# A nanobody against a DUF3291 domain-containing protein

The target is a DUF3291 domain-containing protein from the TACK group.

Target sequence: MGAVACPITLAEVAWRSLMEFDRHREYLALATYLPRKSWWAILSFIRQTRAIQSQLESSNGLLGYSLRAQLLGKKAWTLSVWKDEAALADFVQKAPHADTMKGLRPQLTNARRFVRWKVAGSGVPPKWDEALRRIEEEGSGP

Starting nanobody, numbered sequentially along the chain: EVQLVESGGGVVQPGGSLRLSCVASRIISSGSAMAWYRQTPGNQRDWLATITSGGNANYADSVKGRFTVSRDNAKNTVYLQMNSLRPEDTALYYCRDMWNNYWGQGTLVTVSS

Folding the sequences together gives this model.
């Protein structure tokens, strides 16, 4: 079956909107890059996706999220929007060390990235192209 | 001021069912996601399920297929239907308002023969 899917195929969890929000209010977007150590461990891929969703679904102040991953590759990403700085800080500070994420951490490389920016409610959900661009810029340095 | 009150806990045999309710004492935003958690002594609260304002739910692996969350926004109530209960489901069960970060006081579920 792998030979039939030679191109890198993206798996996606489409935007899951959790809360209503004010289109004119400012919110905080977060994009993460979660590169994996191995692409052929499909059970590890499923476990990683479940861990990420569990962490997101158990977080207060989350307006919505979307996930992307290369099905037969090493790259995965999250995109989320948060009510305020406190909610975002709580999620970011807990993510690398949270018990719900401990099964995920050994499967990831040290090249993980977290980027954040402000978005108006009218710009929710943020576009994936912008999120991916911001992730690339964070890693590129002068 | 919004307060959340859970009810419906009790003692049940393994394989049995219970339905928990979480009622807001005052009107809460129908736009907020609501969640259920449980806690055993000496442990952190474990997330079980989150239901969106539109009624779509997601579940922890440990309860998927056995528990169903639903909501009735007209009554400011969220439900947790628990089927095929096991001794390890014994815990205090809490609901949480995920926008305002309010918690209820909990309702005890004991699964024992």
């Amino acid at each position: 079956m792998g030979a039939v899917a030679c191109p890198i195929t993206l798996a996606e969890v489409a935007w899951r909107s959790l809360m209503e929000f004010d289109r004119h209010r400012e919110y905080l977007a977060l994009a993460t890059y979660l590169p994996r150590k191995s692409w052929w461990a499909i059970l590890s891929f499923i476990r990683q996706t479940r861990a990420i969703q569990s962490q997101l679904e158990s977080s207060n102040g989350l307006l919505g999220y979307s996930l992307r991953a290369q099905l037969l590759g090493k790259k995965a990403w999250t995109l989320s929007v948060w009510k305020d700085e406190a909610a975002l800080a709580d999620f970011v500070q807990k993510a690398p060390h949270a018990d719900t994420m401990k099964g995920l951490r050994p499967q990831l490389t040290n090249a993980r990235r977290f980027v954040r920016w402000k978005v108006a409610g009218s710009g929710v959900p943020p576009k994936w192209d912008e999120a991916l661009r911001r992730i690339e810029e964070e890693g590129s340095g002068p | 001021e919004v307060q959340l009150v859970e009810s419906g806990g009790g003692v049940v045999q393994p394989g049995g069912s219970l339905r928990l309710s979480c009622v807001a004492s005052r009107i809460i935003s129908s736009g907020s996601a609501m969640a259920w958690y449980r806690q055993t002594p000496g442990n952190q609260r474990d997330w079980l399920a989150t239901i969106t304002s539109g009624g779509n739910a997601n579940y922890a692996d440990s309860v998927k297929g056995r528990f169903t969350v639903s909501r009735d926004n007209a009554k400011n109530t969220v439900y947790l239907q628990m089927n095929s209960l096991r001794p390890e489901d014994t815990a205090l069960y809490y609901c949480r308002d995920m926008w305002n970060n309010y918690w209820g006081q909990g309702t005890l579920v004991t699964v024992s023969s």

Every structure and outcome here is a computed prediction of the interface, and none is a laboratory measurement.

## Across the CDR loops

We begin with G31N+M98T. The binder's Gly31, in CDR1, makes a backbone-to-backbone hydrogen bond with target Glu20. Its Met98, in CDR3, rests against target Ser58 and Ser59 and pairs its backbone with that of Gly61.

Predicted affinity is far lower, and the variant has no reliable placement on the target. Threonine is short and branches near the backbone, so it may not fill methionine's space, but either change could be responsible. The starting design remains our reference, the best design so far.

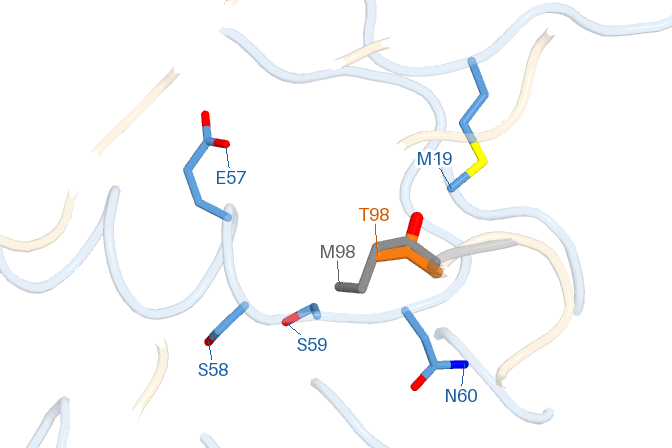
M98T overlaid on the earlier pose near target Ser58, Ser59 and Asn60, with the old side chain gray, the new one orange and target residues blue. In every panel, a dashed line is a polar contact in that particular model; only those that persist from model to model count as bonds in the text.

Next comes G31N+A57P. Binder Gly31 has its backbone bond to target Glu20, while Ala57, in CDR2, only grazes target Arg16.

Predicted affinity is much higher, and this variant becomes the reference. Asn31 keeps the bond to Glu20, and Pro57 still just brushes Arg16. The gain appears elsewhere: binder Ser53 now pairs its backbone with that of target Leu18. The loops may be settling into a better fit, though we cannot credit either change alone. Since asparagine is tolerated here, M98T becomes the likelier cause of the previous loss.

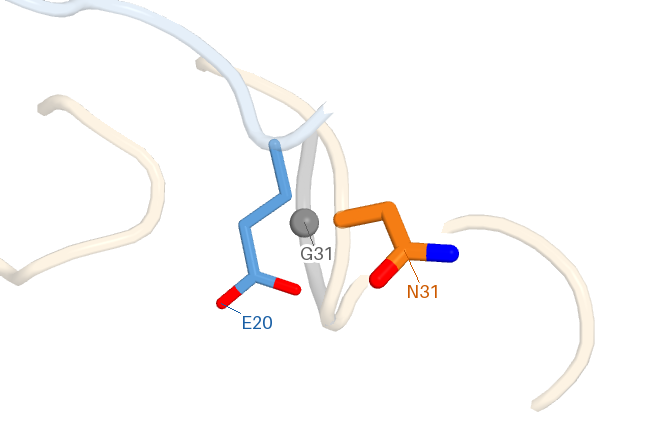
G31N beside target Glu20.

Now consider T52Q+N58S, both in CDR2. Binder Thr52 lies against target Leu18, and binder Asn58 touches and hydrogen-bonds to target Glu57.

This pair sharply lowers predicted affinity and leaves the binding mode uncertain. Glutamine may be too long for the space beside Leu18, and serine may be too short to reach Glu57. We keep the reference.

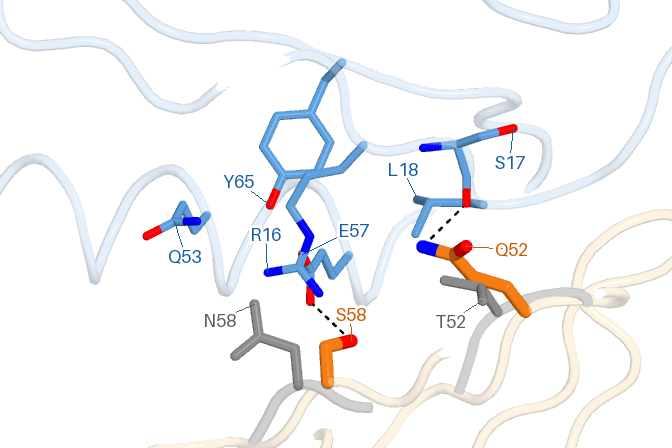
T52Q+N58S near target Arg16, Leu18, Glu57 and Tyr65.

In P57L+M98L, the binder gives up the proline that skims target Arg16 and the methionine that lies across target Ser58 and Ser59.

Predicted affinity is far lower, with no dependable pose, so neither change stays. Leucine is hydrophobic like methionine, but it is branched and less adaptable. Both replacements of Met98 accompany a large loss, which suggests that this surface suits a slender, flexible chain. Each comes with a second change, however, so that remains an inference.

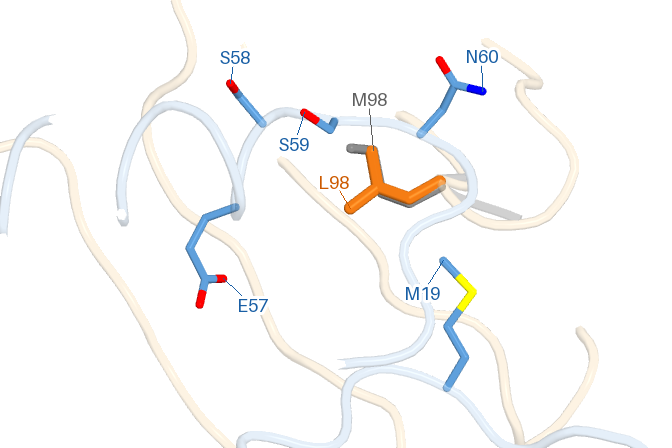
M98L overlaid on the earlier pose near target Ser58, Ser59 and Asn60.

We turn to CDR1 with N31W+A33W. Binder Asn31 holds target Glu20 through its backbone, and Ala33 sits against target Leu18 and Met19.

The result is a much lower predicted affinity, and the nanobody cannot be placed with confidence. Tryptophan can bury a lot of hydrophobic surface, but only where there is room. If a methyl group already reaches the target from position 33, an indole ring probably crowds it, and Trp31 may add to the problem. The reference stands.

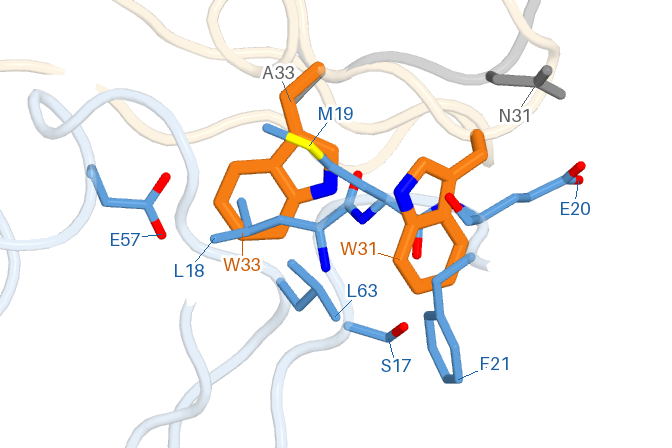
N31W+A33W overlaid on the earlier pose near target Leu18, Met19 and Glu20.

## CDR2 and its surroundings

The next variant is N56S+P57V. Binder Asn56 hydrogen-bonds through its backbone to target Arg16, which Pro57 touches only lightly.

Predicted affinity is higher, and both changes go into the reference. Ser56 bonds to Arg16 through its side chain, while Val57 stays at the fringe. Binder Thr50 picks up packing against target Glu57, and binder Tyr59 gains a backbone hydrogen bond to target Arg50. Meanwhile, a bond that the previous reference makes from binder Arg96 to target Asn60 disappears. The serine hydroxyl is a plausible partner for arginine, but the benefit could also come from a small shift of the whole loop.

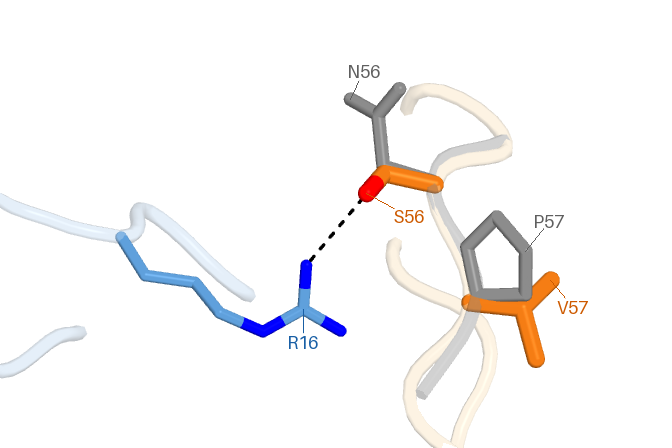
N56S+P57V beside target Arg16.

Then we have a single change, T52A, at the binder threonine that rests on target Leu18.

Here predicted affinity is higher, so Ala52 is carried forward. It still packs against Leu18, and the contacts alone do not explain the gain. Perhaps a methyl group is all this spot needs, and losing the hydroxyl and the branch lets CDR2 sit more comfortably against the leucine. That would also fit the loss seen with the variant containing glutamine.

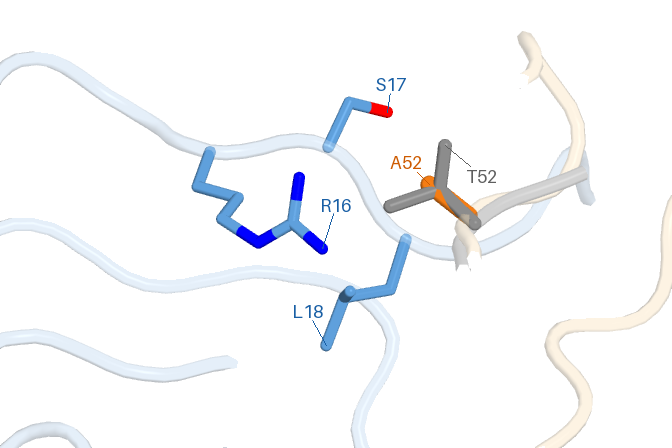
T52A near target Arg16, Ser17 and Leu18.

T50Y+R96E alters both CDR2 and CDR3. Binder Thr50 bonds through its backbone to target Arg16, packs against target Glu57 and hydrogen-bonds to that residue's backbone. Binder Arg96 bonds to the backbone of target Ser58.

Predicted affinity comes out far lower, without a trustworthy pose, and the reference is unchanged. Tyrosine is probably too large to put its hydroxyl where threonine does. Glutamate, unlike arginine, cannot donate a hydrogen bond to a backbone carbonyl. Either could account for the result.

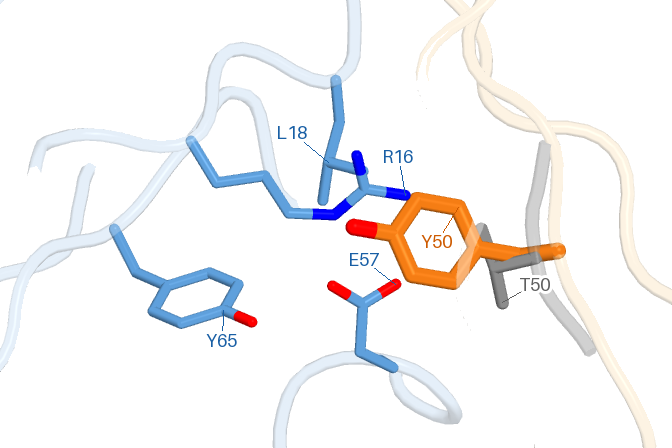
T50Y overlaid on the earlier pose near target Arg16, Leu18, Glu57 and Tyr65.

T50R changes only the binder's Thr50, with its links to target Arg16 and Glu57.

On its own, it makes predicted affinity much lower and the pose unreliable. Arginine near a glutamate might suggest a salt bridge, but the threonine bonds to the backbone of Glu57, at close range. A long side chain probably cannot fit that space, whatever its charge. Thr50 stays.

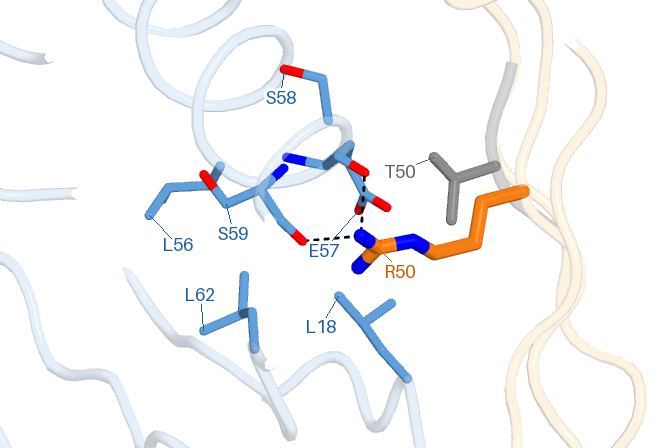
T50R near target Leu18, Glu57 and Ser58.

With A33P+Y59N, we change the binder alanine against target Leu18 and Met19, and the binder tyrosine whose backbone bonds to target Arg50.

No convincing pose emerges, and predicted affinity is far lower, so we retain the reference. Proline removes a backbone NH and restricts the chain's geometry, which could distort the end of CDR1. Asparagine could in principle keep the bond to Arg50, although losing the aromatic ring may loosen the nanobody locally. The two effects cannot be separated.

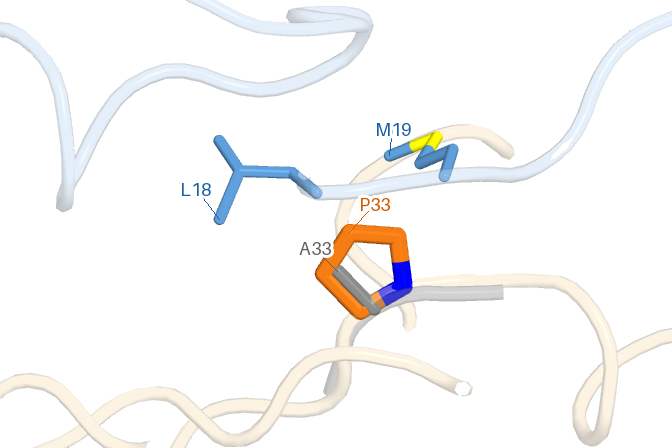
A33P overlaid on the earlier pose near target Leu18 and Met19.

## Around the target's Leu18, Met19 and Ser58

Take S32L+N58H. Binder Ser32 has no consistent contact with the target. Binder Asn58 now packs against target Arg16 and Glu57 and hydrogen-bonds to Glu57 and Tyr65.

Predicted affinity is about the same, and the reference stays. Leu32 only brushes target Leu18 and Met19. His58 lacks asparagine's hydrogen bonds and instead packs against target Gln53 and Glu57. Packing may make up for the lost bonds, or the two changes may offset each other. Either way, those bonds do not look indispensable.

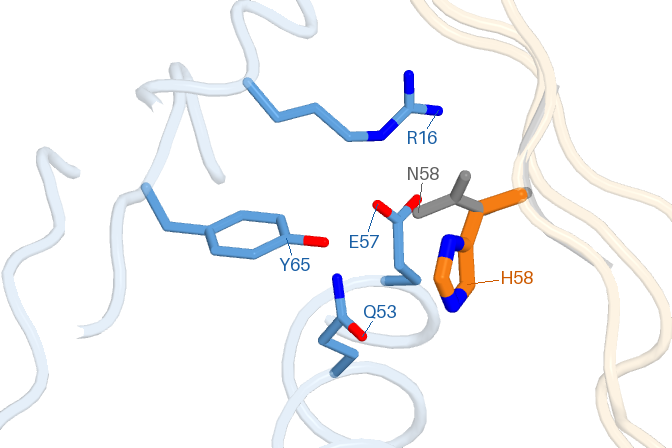
N58H near target Arg16, Gln53, Glu57 and Tyr65.

S32G removes the side chain from that same binder serine, which makes no lasting target contact.

This leaves predicted affinity essentially unchanged, and we keep serine. Gly32 makes only glancing contact with target Leu18. With both leucine and glycine tolerated, this side chain seems to contribute little to the interface.

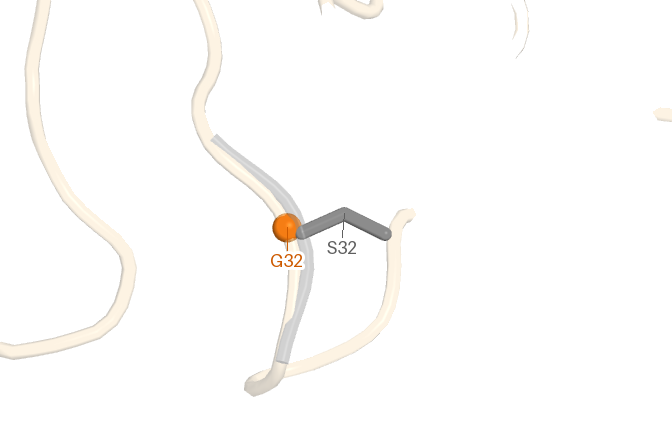
S32G, with no target residue close enough to be drawn.

In CDR3, we look at W99Y. Binder Trp99 lies against target Met19, Leu63 and Lys83, and its backbone hydrogen-bonds to Lys83.

Predicted affinity holds roughly level, so tryptophan remains. Tyr99 keeps the packing on Met19 and Lys83, along with the backbone bond. It loses Leu63 but gains a hydrogen bond to target Arg25. The smaller ring appears to trade some hydrophobic contact for a polar one at little net cost.

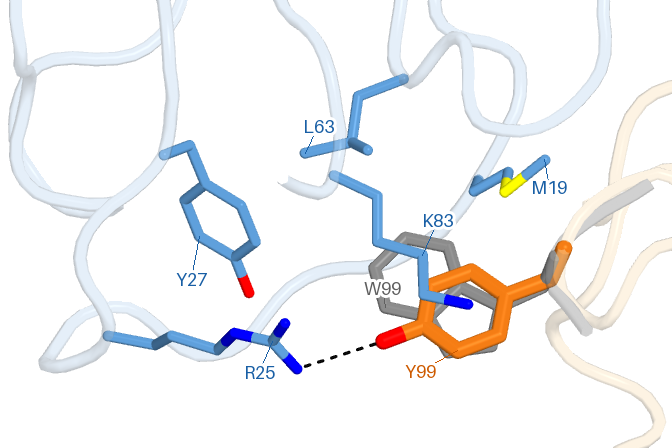
W99Y near target Met19, Arg25, Leu63 and Lys83.

A52W returns us to the binder alanine that touches target Leu18.

Predicted affinity is far lower, and the placement becomes uncertain. Tryptophan and leucine are chemically compatible, so size is the likely problem. Alanine outperforms threonine here, while tryptophan and the glutamine-containing variant fare poorly, which suggests very little room. Ala52 stays.

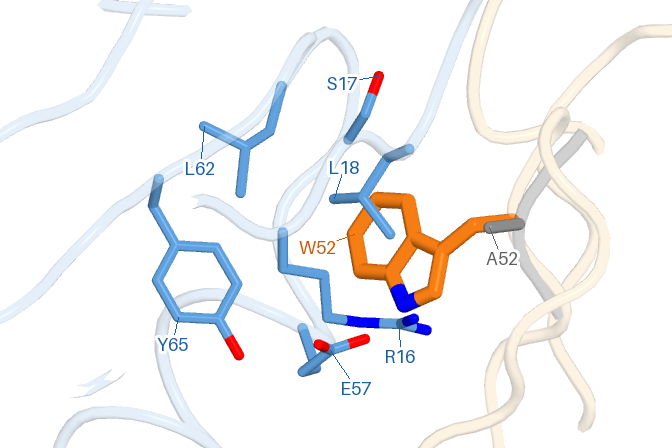
A52W overlaid on the earlier pose near target Arg16, Leu18, Glu57 and Tyr65.

In Y59F+R96S, we replace binder Tyr59, whose backbone bonds to target Arg50, and binder Arg96, which reaches the backbone of target Ser58.

The variant has a much lower predicted affinity and is not kept. The nanobody adopts a different pose, in which neither new residue holds a steady target contact. Phenylalanine preserves the ring and could make the same backbone bond, whereas serine has nothing like arginine's reach. R96S is therefore the stronger suspect, though no variant isolates it.

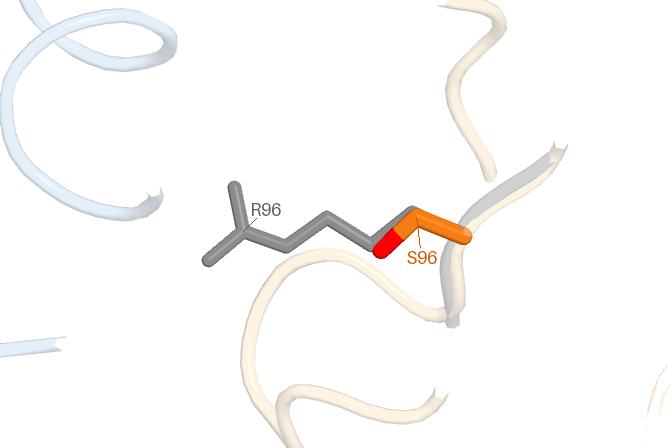
R96S with the old binder overlaid on the new pose, and no target residue close enough to be drawn.

## The whole interface

The best design overall is the reference reached with T52A. Relative to the start, it carries G31N+T52A+N56S+A57V, and it has a much higher predicted affinity and a confidently modelled interface.

Final sequence: EVQLVESGGGVVQPGGSLRLSCVASRIISSNSAMAWYRQTPGNQRDWLATIASGGSVNYADSVKGRFTVSRDNAKNTVYLQMNSLRPEDTALYYCRDMWNNYWGQGTLVTVSS

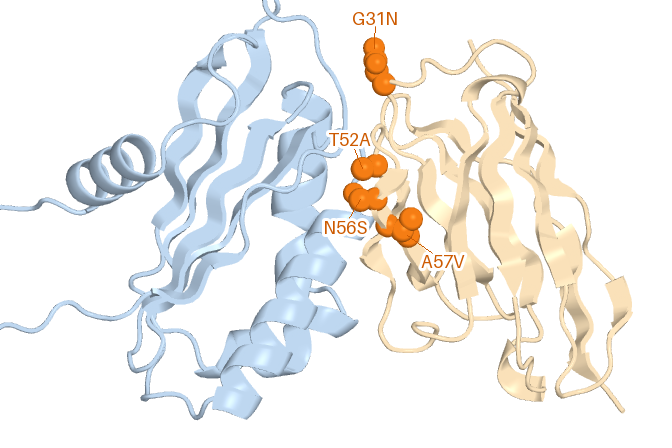
The final complex, with the target pale blue, the binder pale orange and side chains that differ from the start shown as orange spheres.

So what does this target want? Along its loop from Arg16 to Glu20, the predictions favor small binder side chains and close backbone contact. Ala33 and Ala52 meet target Leu18, while Asn31 and Ser53 pair with the backbone of target Glu20 and Leu18. Ser56 offers a hydroxyl to target Arg16.

At the target's helix and the loop after it, the predictions favor a compact hydrogen-bonding residue at binder position 50, where threonine meets Glu57. They also favor keeping the long donor Arg96 and the flexible Met98 near target Ser58, although that evidence comes from paired changes. The binder's framework contributes too, with Tyr37 on target Ser58, Trp47 along the helix and Asp61 in a salt bridge with target Arg50. None of these framework residues is varied here.

Binder position 99 accepts tryptophan or tyrosine against target Met19 and Lys83, position 58 appears to accept asparagine or histidine, and position 32 is permissive. What the predictions most clearly disfavor is bulk at binder positions 50 and 52, and probably bulk or proline at 33. On this surface, a small side chain that lets the backbones meet is generally predicted to do better than a large one.